Scientist: The target is a putative 3-methyladenine DNA glycosylase from Myxococcia, possibly just one domain of it, and the binder is a nanobody.

Target sequence: MQPSILQQDFYAQPALVVARELLGAVLVSRLDCGEVMRARIVQTEAYHQHDRACHAFGGRKTKRNAVLFEAGGVAYVYFVYGMHWMFNVVTGDCGTAEAVLIRAVVPVDGATTIARNRGFTSANPAPAVPERWLDGPAKLAQGLGLSGRHNGLVLDGSAAVWLQVGAPVADDRVRTGPRIGVDYAGADALLPWRFWLA

Starting nanobody: QVQLVESGGGLVQAGGSLRLSCAASGFDDDDYDVAWYRQAPGKEREWVAAIDDYKDSTKYADSVKGRFTISRDNAKNTVYLQMNSLKPEDTAVYYCYVNDDDDYWGQGTQVTVSA

This is the structural model for those sequences.
């Protein structure tokens, strides 16, 4: 029996709903060589075009953020500070920019490949606890081999990245709070739009 | 066609200052982060500083924090790297860099800091 792959009707929901519901889901990445990595999502953040933290605040559409305006169910992957990839899932209806940033995941399959992608060496050894290997958005993109070539890919299982249904997560395990690194957004920086498993 | 042109490098004594410029053209009206990298002889290219296009948030490598300041003049499509309190270890070729569907590097500008 194949695990259920999350389809467009799931991603058509609002970013806040998707951000909560993605906790416990499994992010899957397949390299060109055929190696597959699976990781369970444990932290997300929601973004919306009415929110000053969003790249598309005020409906501003640019070449960089154009993917955000597609119908939900595509990856939005962008490069920040000339250094790191950020992996997002576009949500909502076509023409409305909203998305969920995947902030942290825990390895499920492909640990050897993940460790290689993270560049662990004797001089920079892997943390003993694999839960720390992918506990940030830049770390998880690096570890799962996610980059700009994934931008705009459909998350229905037809491409190199997709999300699978995970074990249900009880509401009492879910924590909420402000998003990380959005101080420039003024009062919107206080929105409780970050979700994580306790 | 996309172009990144660095200028402002040169020879300076330790403790001195230089201001590098990166003029960007051929990028459509779009959000793009600009980063400075540097490469000393025999070493790998290393990230130095970056400024994002949204709200001009800045980040710096630990080795330059407090001494270097990155800024942007949107009217001129130019990013600046103000380098103060220069040290001999800052000697390198400095490159500006943009990723916009592809990697774009300037040709580099030499900075030499003499003891």
């Amino acid at each position: 029996m194949q695990p259920s792959i999350l389809q467009q009707d799931f991603y058509a929901q609002p970013a806040l709903v998707v951000a909560r519901e993605l906790l416990g889901a499994v992010l899957v990445s397949r390299l060109d060589c055929g190696e597959v990595m699976r990781a369970r999502i444990v932290q997300t953040e929601a973004y919306h075009q009415h929110d000053r933290a969003c790249h598309a605040f005020g409906g501003r559409k640019t070449k960089r953020n154009a993917v955000l305006f597609e119908a939900g169910g595509v990856a939005y992957v962008y490069f920040v500070y000339g250094m790191h990839w950020m992996f997002n899932v576009v949500t909502g209806d076509c023409g409305t920019a909203e998305a969920v940033l995947i902030r942290a995941v825990v390895p499920v399959d492909g640990a050897t490949t993940i460790a290689r992608n993270r560049g662990f060496t004797s001089a920079n050894p892997a943390p003993a606890v694999p839960e720390r290997w992918l506990d940030g958005p830049a770390k998880l993109a690096q570890g799962l081999g996610l980059s700009g070539r994934h931008n705009g890919l459909v998350l229905d299982g037809s491409a190199a990245v997709w999300l699978q249904v995970g074990a249900p997560v009880a509401d009492d395990r879910v924590r909420t709070g402000p998003r990380i690194g959005v101080d420039y957004a003024g009062a919107d920086a206080l929105l409780p739009w970050r979700f994580w498993l306790a | 066609q996309v172009q990144l042109v660095e200028s402002g490098g040169g020879l300076v004594q330790a403790g001195g200052s230089l201001r590098l410029s990166c003029a960007a053209s051929g990028f459509d009206d779009d959000d793009y982060d600009v980063a400075w990298y540097r490469q000393a002889p025999g070493k790998e290219r290393e990230w130095v500083a970056a400024i994002d296009d949204y709200k001009d948030s800045t980040k710096y490598a630990d080795s330059v924090k407090g001494r270097f300041t990155i800024s942007r003049d949107n009217a001129k499509n130019t990013v600046y790297l103000q380098m103060n309190s220069l040290k001999p270890e800052d000697t390198a070729v400095y490159y500006c860099y943009v990723n916009d569907d592809d990697d774009y590097w300037g040709q580099g500008t030499q900075v030499t800091v003499s003891a």

Where do they meet?

Colleague: Mostly on target loops. One stretch carries the basic R60, K63 and R64, and nearby lie the aromatic F79, Y81 and W85, plus Y184 on a helix. Numbering runs sequentially along each chain, without an antibody scheme. All structures and outcomes here are computed, and none is confirmed by experiment. The baseline is the best design so far.

Scientist: Does the nanobody mutant with D33T and Y54F give the target a stronger partner than the starting design?

Colleague: No, a weaker one is predicted. In CDR1, D33 forms a salt bridge with target R64, lies against V80 and Y81, and hydrogen-bonds to the Y81 backbone. In CDR2, Y54 bonds to the target's R52 backbone and rests on Y184. The mutant cannot be placed reliably, so its contacts are unknown. Losing the charge or the hydroxyl could be responsible, and we keep neither change.

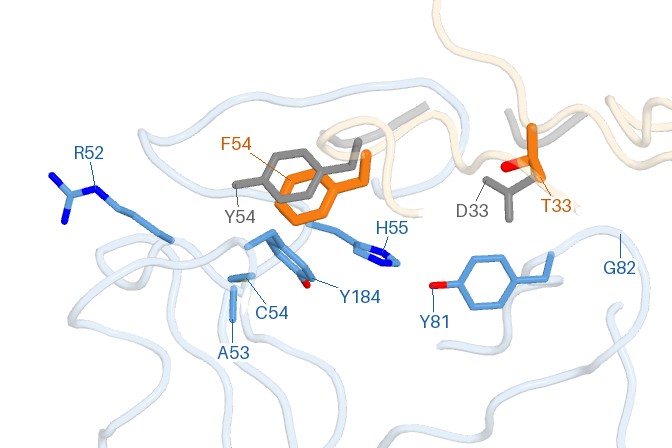
D33T and Y54F near target R52, Y81 and Y184, with old side chains gray, new ones orange and target residues blue. Each close-up shows one of several predicted models, with close polar atoms joined by dashes; the discussion ignores those that don't recur across predictions.

Scientist: What verdict would you give K55L in CDR2?

Colleague: Favourable; predicted binding goes up. Both side chains lie against target Y184, but leucine offers the ring a nonpolar surface and removes a positive charge near a basic site, either of which may help. Binder D53 also gains a salt bridge with target R60, D31 bonds to the K63 backbone, and Y54 settles against R52. This mutant becomes the baseline.

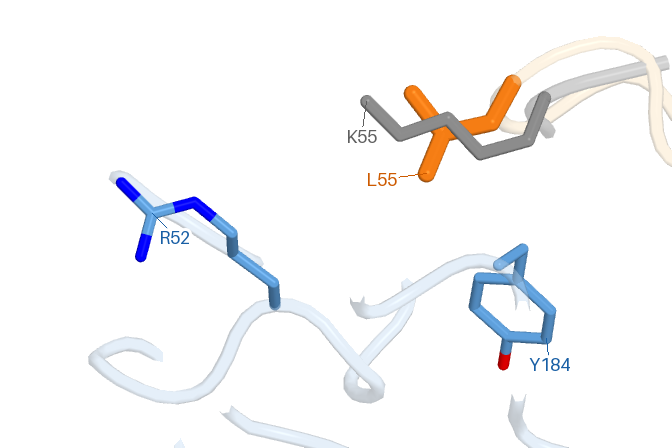
K55L with target R52 and Y184.

Scientist: I'm thinking about Y97F, at the base of CDR3. Worth it?

Colleague: Not for binding; essentially no difference is expected. Either ring sits against target F79 and G82, which suggests the hydroxyl adds little. The baseline keeps Y97.

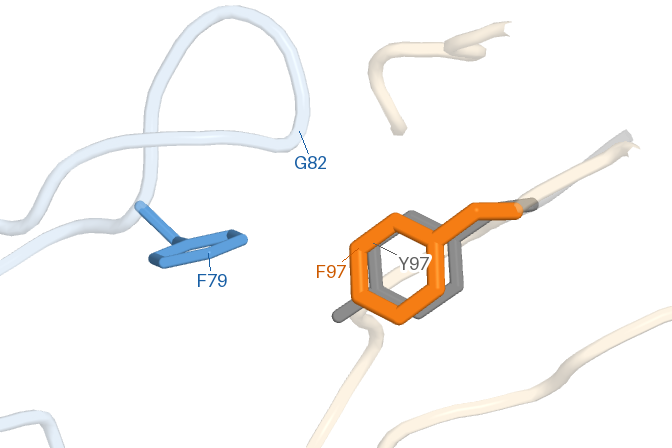
Y97F with target F79 and G82.

Scientist: Is binding lower or higher after D100E in CDR3?

Colleague: Lower, in the prediction. Aspartate only grazes target K63 in this baseline, and the longer glutamate does no more. The charge is the same, and the contacts don't explain the drop. D100 stays.

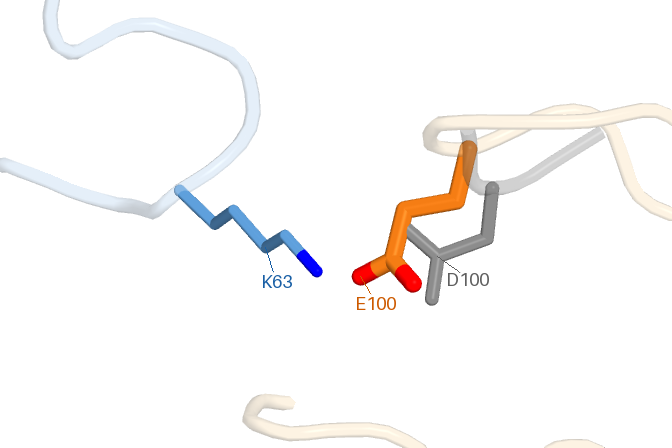
D100E with target K63.

Scientist: Does N99K, also in CDR3, reduce affinity for the target?

Colleague: No, predicted affinity seems to increase. The baseline's asparagine rests on target F79, while lysine reaches W85 too, and its long chain plausibly suits those rings. In CDR1, D31 trades hydrogen bonds to the target backbone for salt bridges with R60 and R64, and D29 takes over the bond to the K63 backbone. The gain may therefore be partly indirect. K99 joins L55 in the baseline.

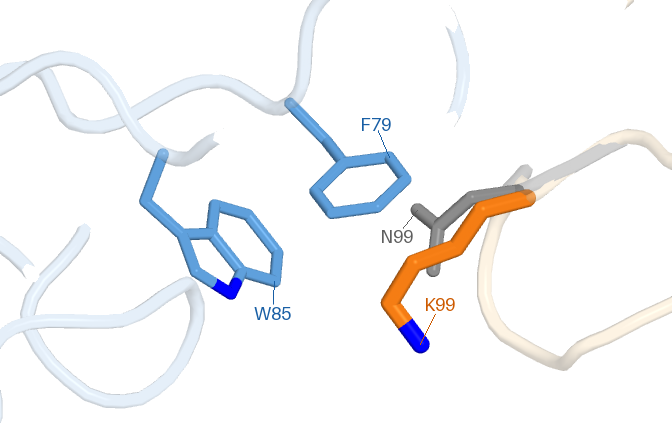
N99K with target F79 and W85.

Scientist: Could you check whether D31L in CDR1 makes a stronger partner?

Colleague: It makes a weaker one, as modelled. D31 pairs with target R60 and R64 and hydrogen-bonds to T62, fitting against both T62 and R64. Leucine holds no lasting contact. This pocket appears to want a carboxylate, which a hydrocarbon cannot replace, so we keep D31.

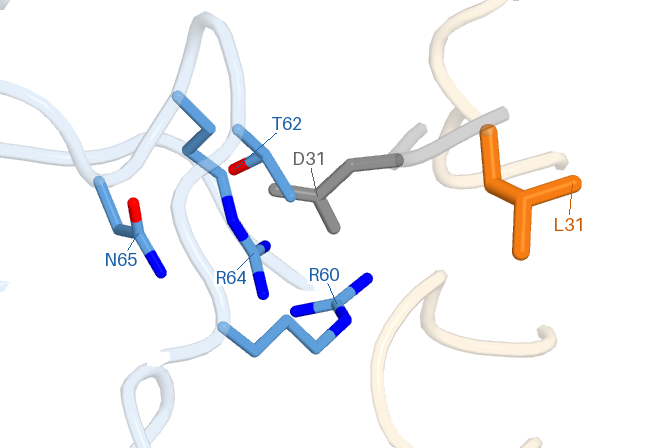
D31L with target R60, T62, R64 and N65.

Scientist: What's your verdict on D52M together with S57P, both in CDR2?

Colleague: Favourable; computed binding rises. Binder D52 only brushes target H55 and Y81, whereas methionine nestles against both and reaches Y184. Binder S57 gives up a hydrogen bond to Y81, and proline lies against Y184 instead. Binder Y54 loses its contacts with target C54. Nonpolar packing among these rings seems to outweigh the losses, though neither change can be credited alone. Both enter the baseline.

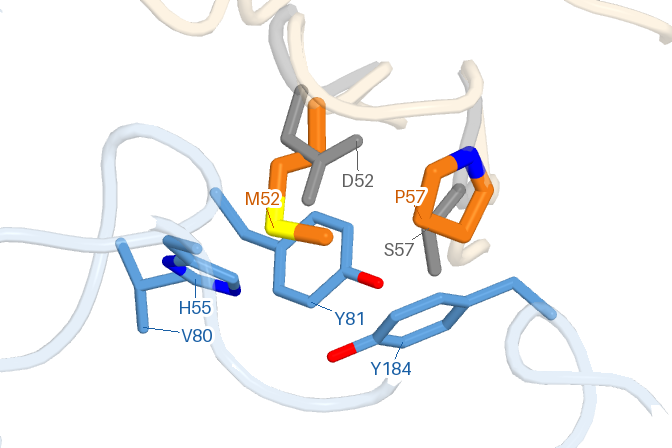
D52M and S57P with target H55, V80, Y81 and Y184.

Scientist: Would T58M in CDR2 with K99V in CDR3 be worth it?

Colleague: Probably not; binding is predicted to fall sharply. Binder T58 hardly reaches target Y81, while K99 lies on F79 and W85. The mutant has no trustworthy binding arrangement, so any explanation is tentative. Valine may be too short to span those rings, but the methionine could also be at fault. The baseline stands.

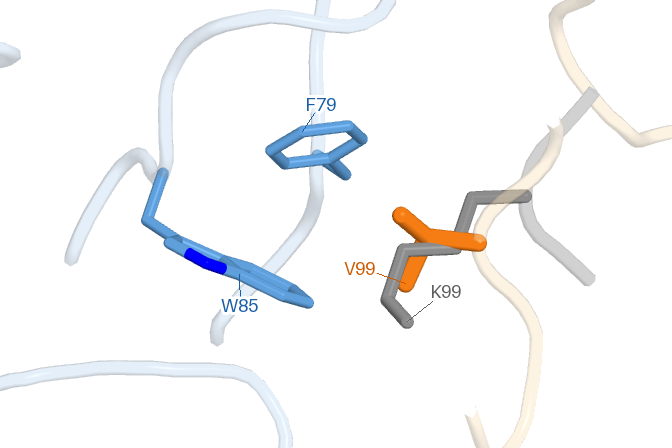
K99V with target F79 and W85.

Scientist: With D29T in CDR1 and Y54Q in CDR2, is binding lower or higher?

Colleague: Much lower, by the prediction. Threonine loses D29's bond to the target's K63 backbone and finds no stable replacement. Glutamine keeps Y54's bond to the target's R52 backbone and its contact with H55, and adds a bond to the C54 backbone, but no longer rests on R60 or Y184. Binder D53 gains a salt bridge with target R64, while D28 loses its own with K63 and D31 leaves T62. Lost ring packing and a loosened CDR1 may both contribute. Neither change is kept.

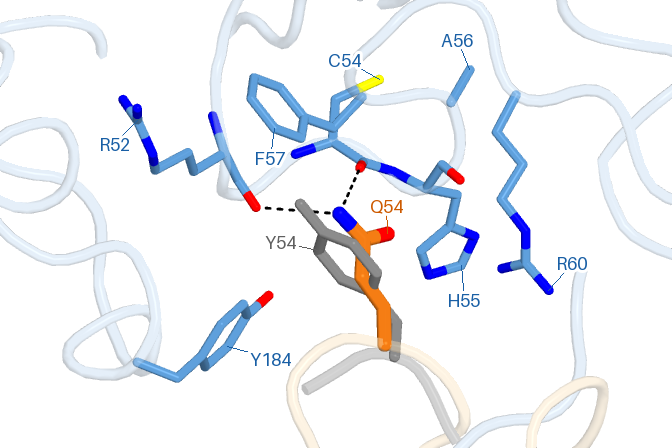
Y54Q with target R52, C54, H55, R60 and Y184.

Scientist: Do Y54F and L55G together reduce affinity?

Colleague: Yes, modelled affinity seems to decrease. Phenylalanine lies against target R52, C54 and Y184, but lacks tyrosine's backbone hydrogen bond and its contacts with H55 and R60. Glycine, with no side chain, scarcely meets Y184, where leucine was seated. Binder M52 picks up target V80, but D31 loses its salt bridge with R60. Either change could account for the decline, and both are dropped.

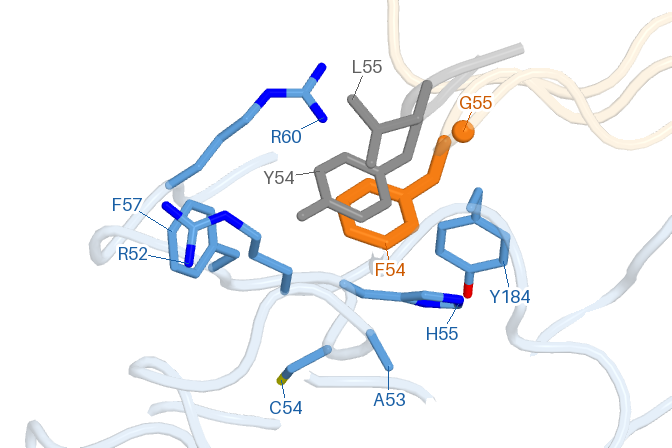
Y54F and L55G with target R52, C54, H55, R60 and Y184.

Scientist: Does D29Y with D53W give the target a stronger partner?

Colleague: No, the prediction is a weaker one. Tyrosine forfeits D29's bond to the target's K63 backbone and makes no consistent contact. In CDR2, tryptophan swaps D53's salt bridge with target R60 for packing against H55 and R64. Binder Y54 regains target C54, but D28 loses its pairing with K63, and D31 its bonds to T62 and R64. Replacing acids with bulky rings probably suits this basic stretch poorly. The baseline holds.

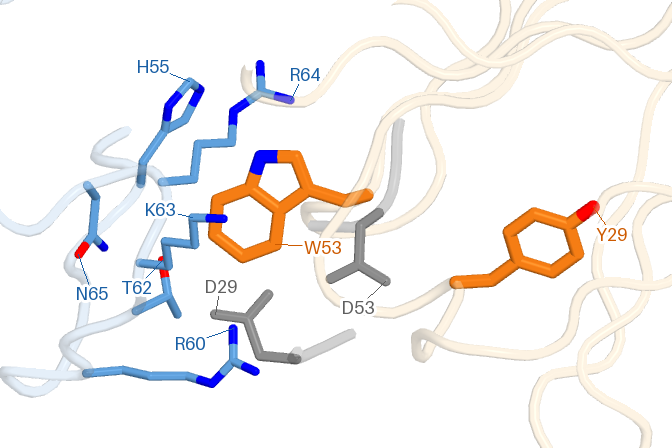
D29Y and D53W with target H55, R60, K63 and R64.

Scientist: How would you judge P57F in the binder?

Colleague: Unfavourable; expected binding goes down. Phenylalanine rests on target Y184 just as proline does. Farther off, binder D31 trades its salt bridges with R60 and R64 for backbone hydrogen bonds, and D29 loses its bond to K63, although D53 gains a pairing with R64. The larger ring, or the loss of proline's rigidity, may shift how the nanobody sits. P57 stays.

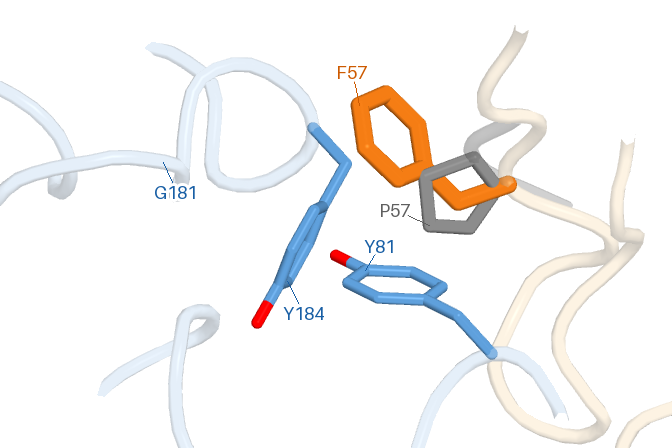
P57F with target Y81, G181 and Y184.

Scientist: I'm wondering about D28F in CDR1. Worth making?

Colleague: Not for binding, which is predicted to stay about level. Aspartate forms a salt bridge with target K63, and phenylalanine leans on that lysine instead. Either the packing compensates or this bridge matters little. The baseline retains D28.

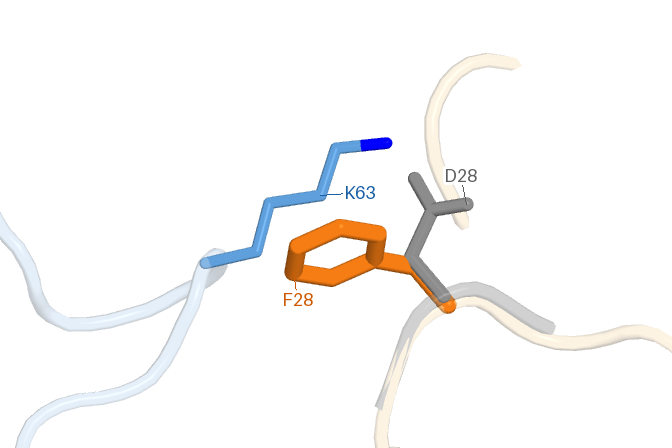
D28F with target K63.

Scientist: Is binding lower or higher after D31N with L55A?

Colleague: Lower, as computed. Asparagine hydrogen-bonds to target R60 and touches T62, but without a charge it cannot keep D31's salt bridges. Alanine still meets target Y184, with less surface than leucine. Binder D53 picks up target R64, while M52 loses H55. The result fits a need for charge at 31, as D31L suggests, though the alanine may share the blame. We keep neither.

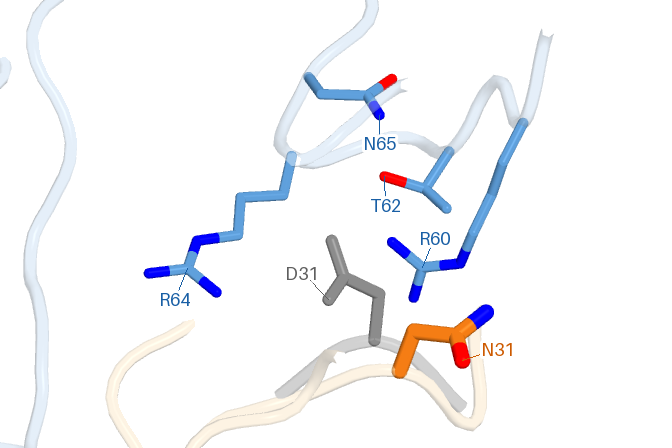
D31N with target R60, T62, R64 and N65.

Scientist: Does Y54F with L55N reduce affinity?

Colleague: Yes, affinity seems to decrease in the prediction. Phenylalanine spreads over target R52, A53, C54, H55, F57 and Y184, yet lacks tyrosine's bond to the R52 backbone and its contact with R60. Asparagine stays against Y184 but is more polar than leucine, and binder M52 again loses target H55. Every mutant with Y54F fares worse, but each carries another change, so the hydroxyl's value remains an inference. The baseline is unchanged.

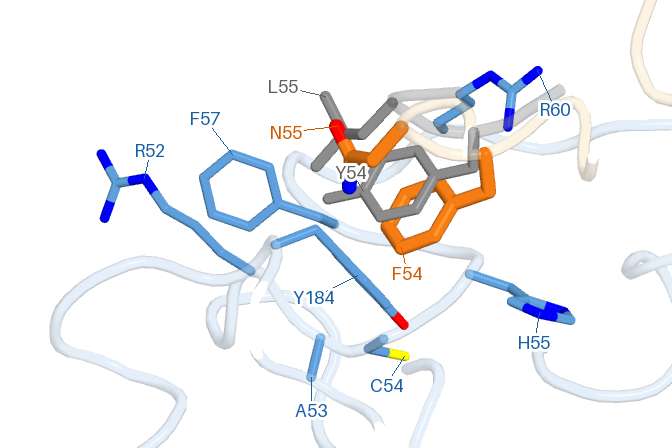
Y54F and L55N with target R52, C54, H55, F57 and Y184.

Scientist: Which design comes out best overall?

Colleague: The one carrying D52M, K55L, S57P and N99K. It is predicted to bind far better than the starting nanobody, with a confidently modelled interface.

Final nanobody: QVQLVESGGGLVQAGGSLRLSCAASGFDDDDYDVAWYRQAPGKEREWVAAIMDYLDPTKYADSVKGRFTISRDNAKNTVYLQMNSLKPEDTAVYYCYVKDDDDYWGQGTQVTVSA

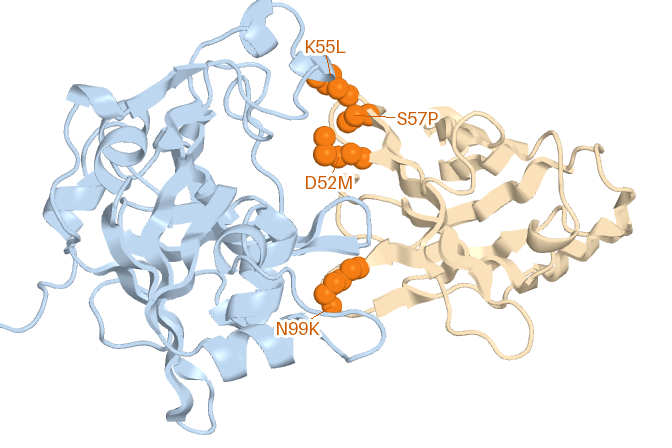
The whole final complex, with the target pale blue, the binder pale orange and side chains that differ from the start as orange spheres.

Scientist: So what does this target want from a binder?

Colleague: The predictions favor acids facing its basic loop. Binder D31 has the clearest support, pairing with target R60 and R64. D33 also pairs with R64 and D53 with R60, while D28, D29, D100 and D101 gather around K63.

Against the target's rings, they favor nonpolar side chains of moderate size: binder M52, L55 and P57 around Y184, with M52 also reaching H55 and Y81. Tyrosine at binder position 54 combines packing with a backbone hydrogen bond, and a long lysine at 99 spans target F79 and W85. Framework Y37 and W47 bond to the target backbone at G82 and Y81, though neither is varied here.

Binder positions 28 and 97 tolerate phenylalanine without a predicted gain. Avoid leucine at 31, phenylalanine at 57 and glutamate at 100, each unfavourable alone. On the less certain evidence of paired changes, also avoid removing the acids at 29, 33 and 53, replacing Y54, making L55 small or polar, or shortening K99.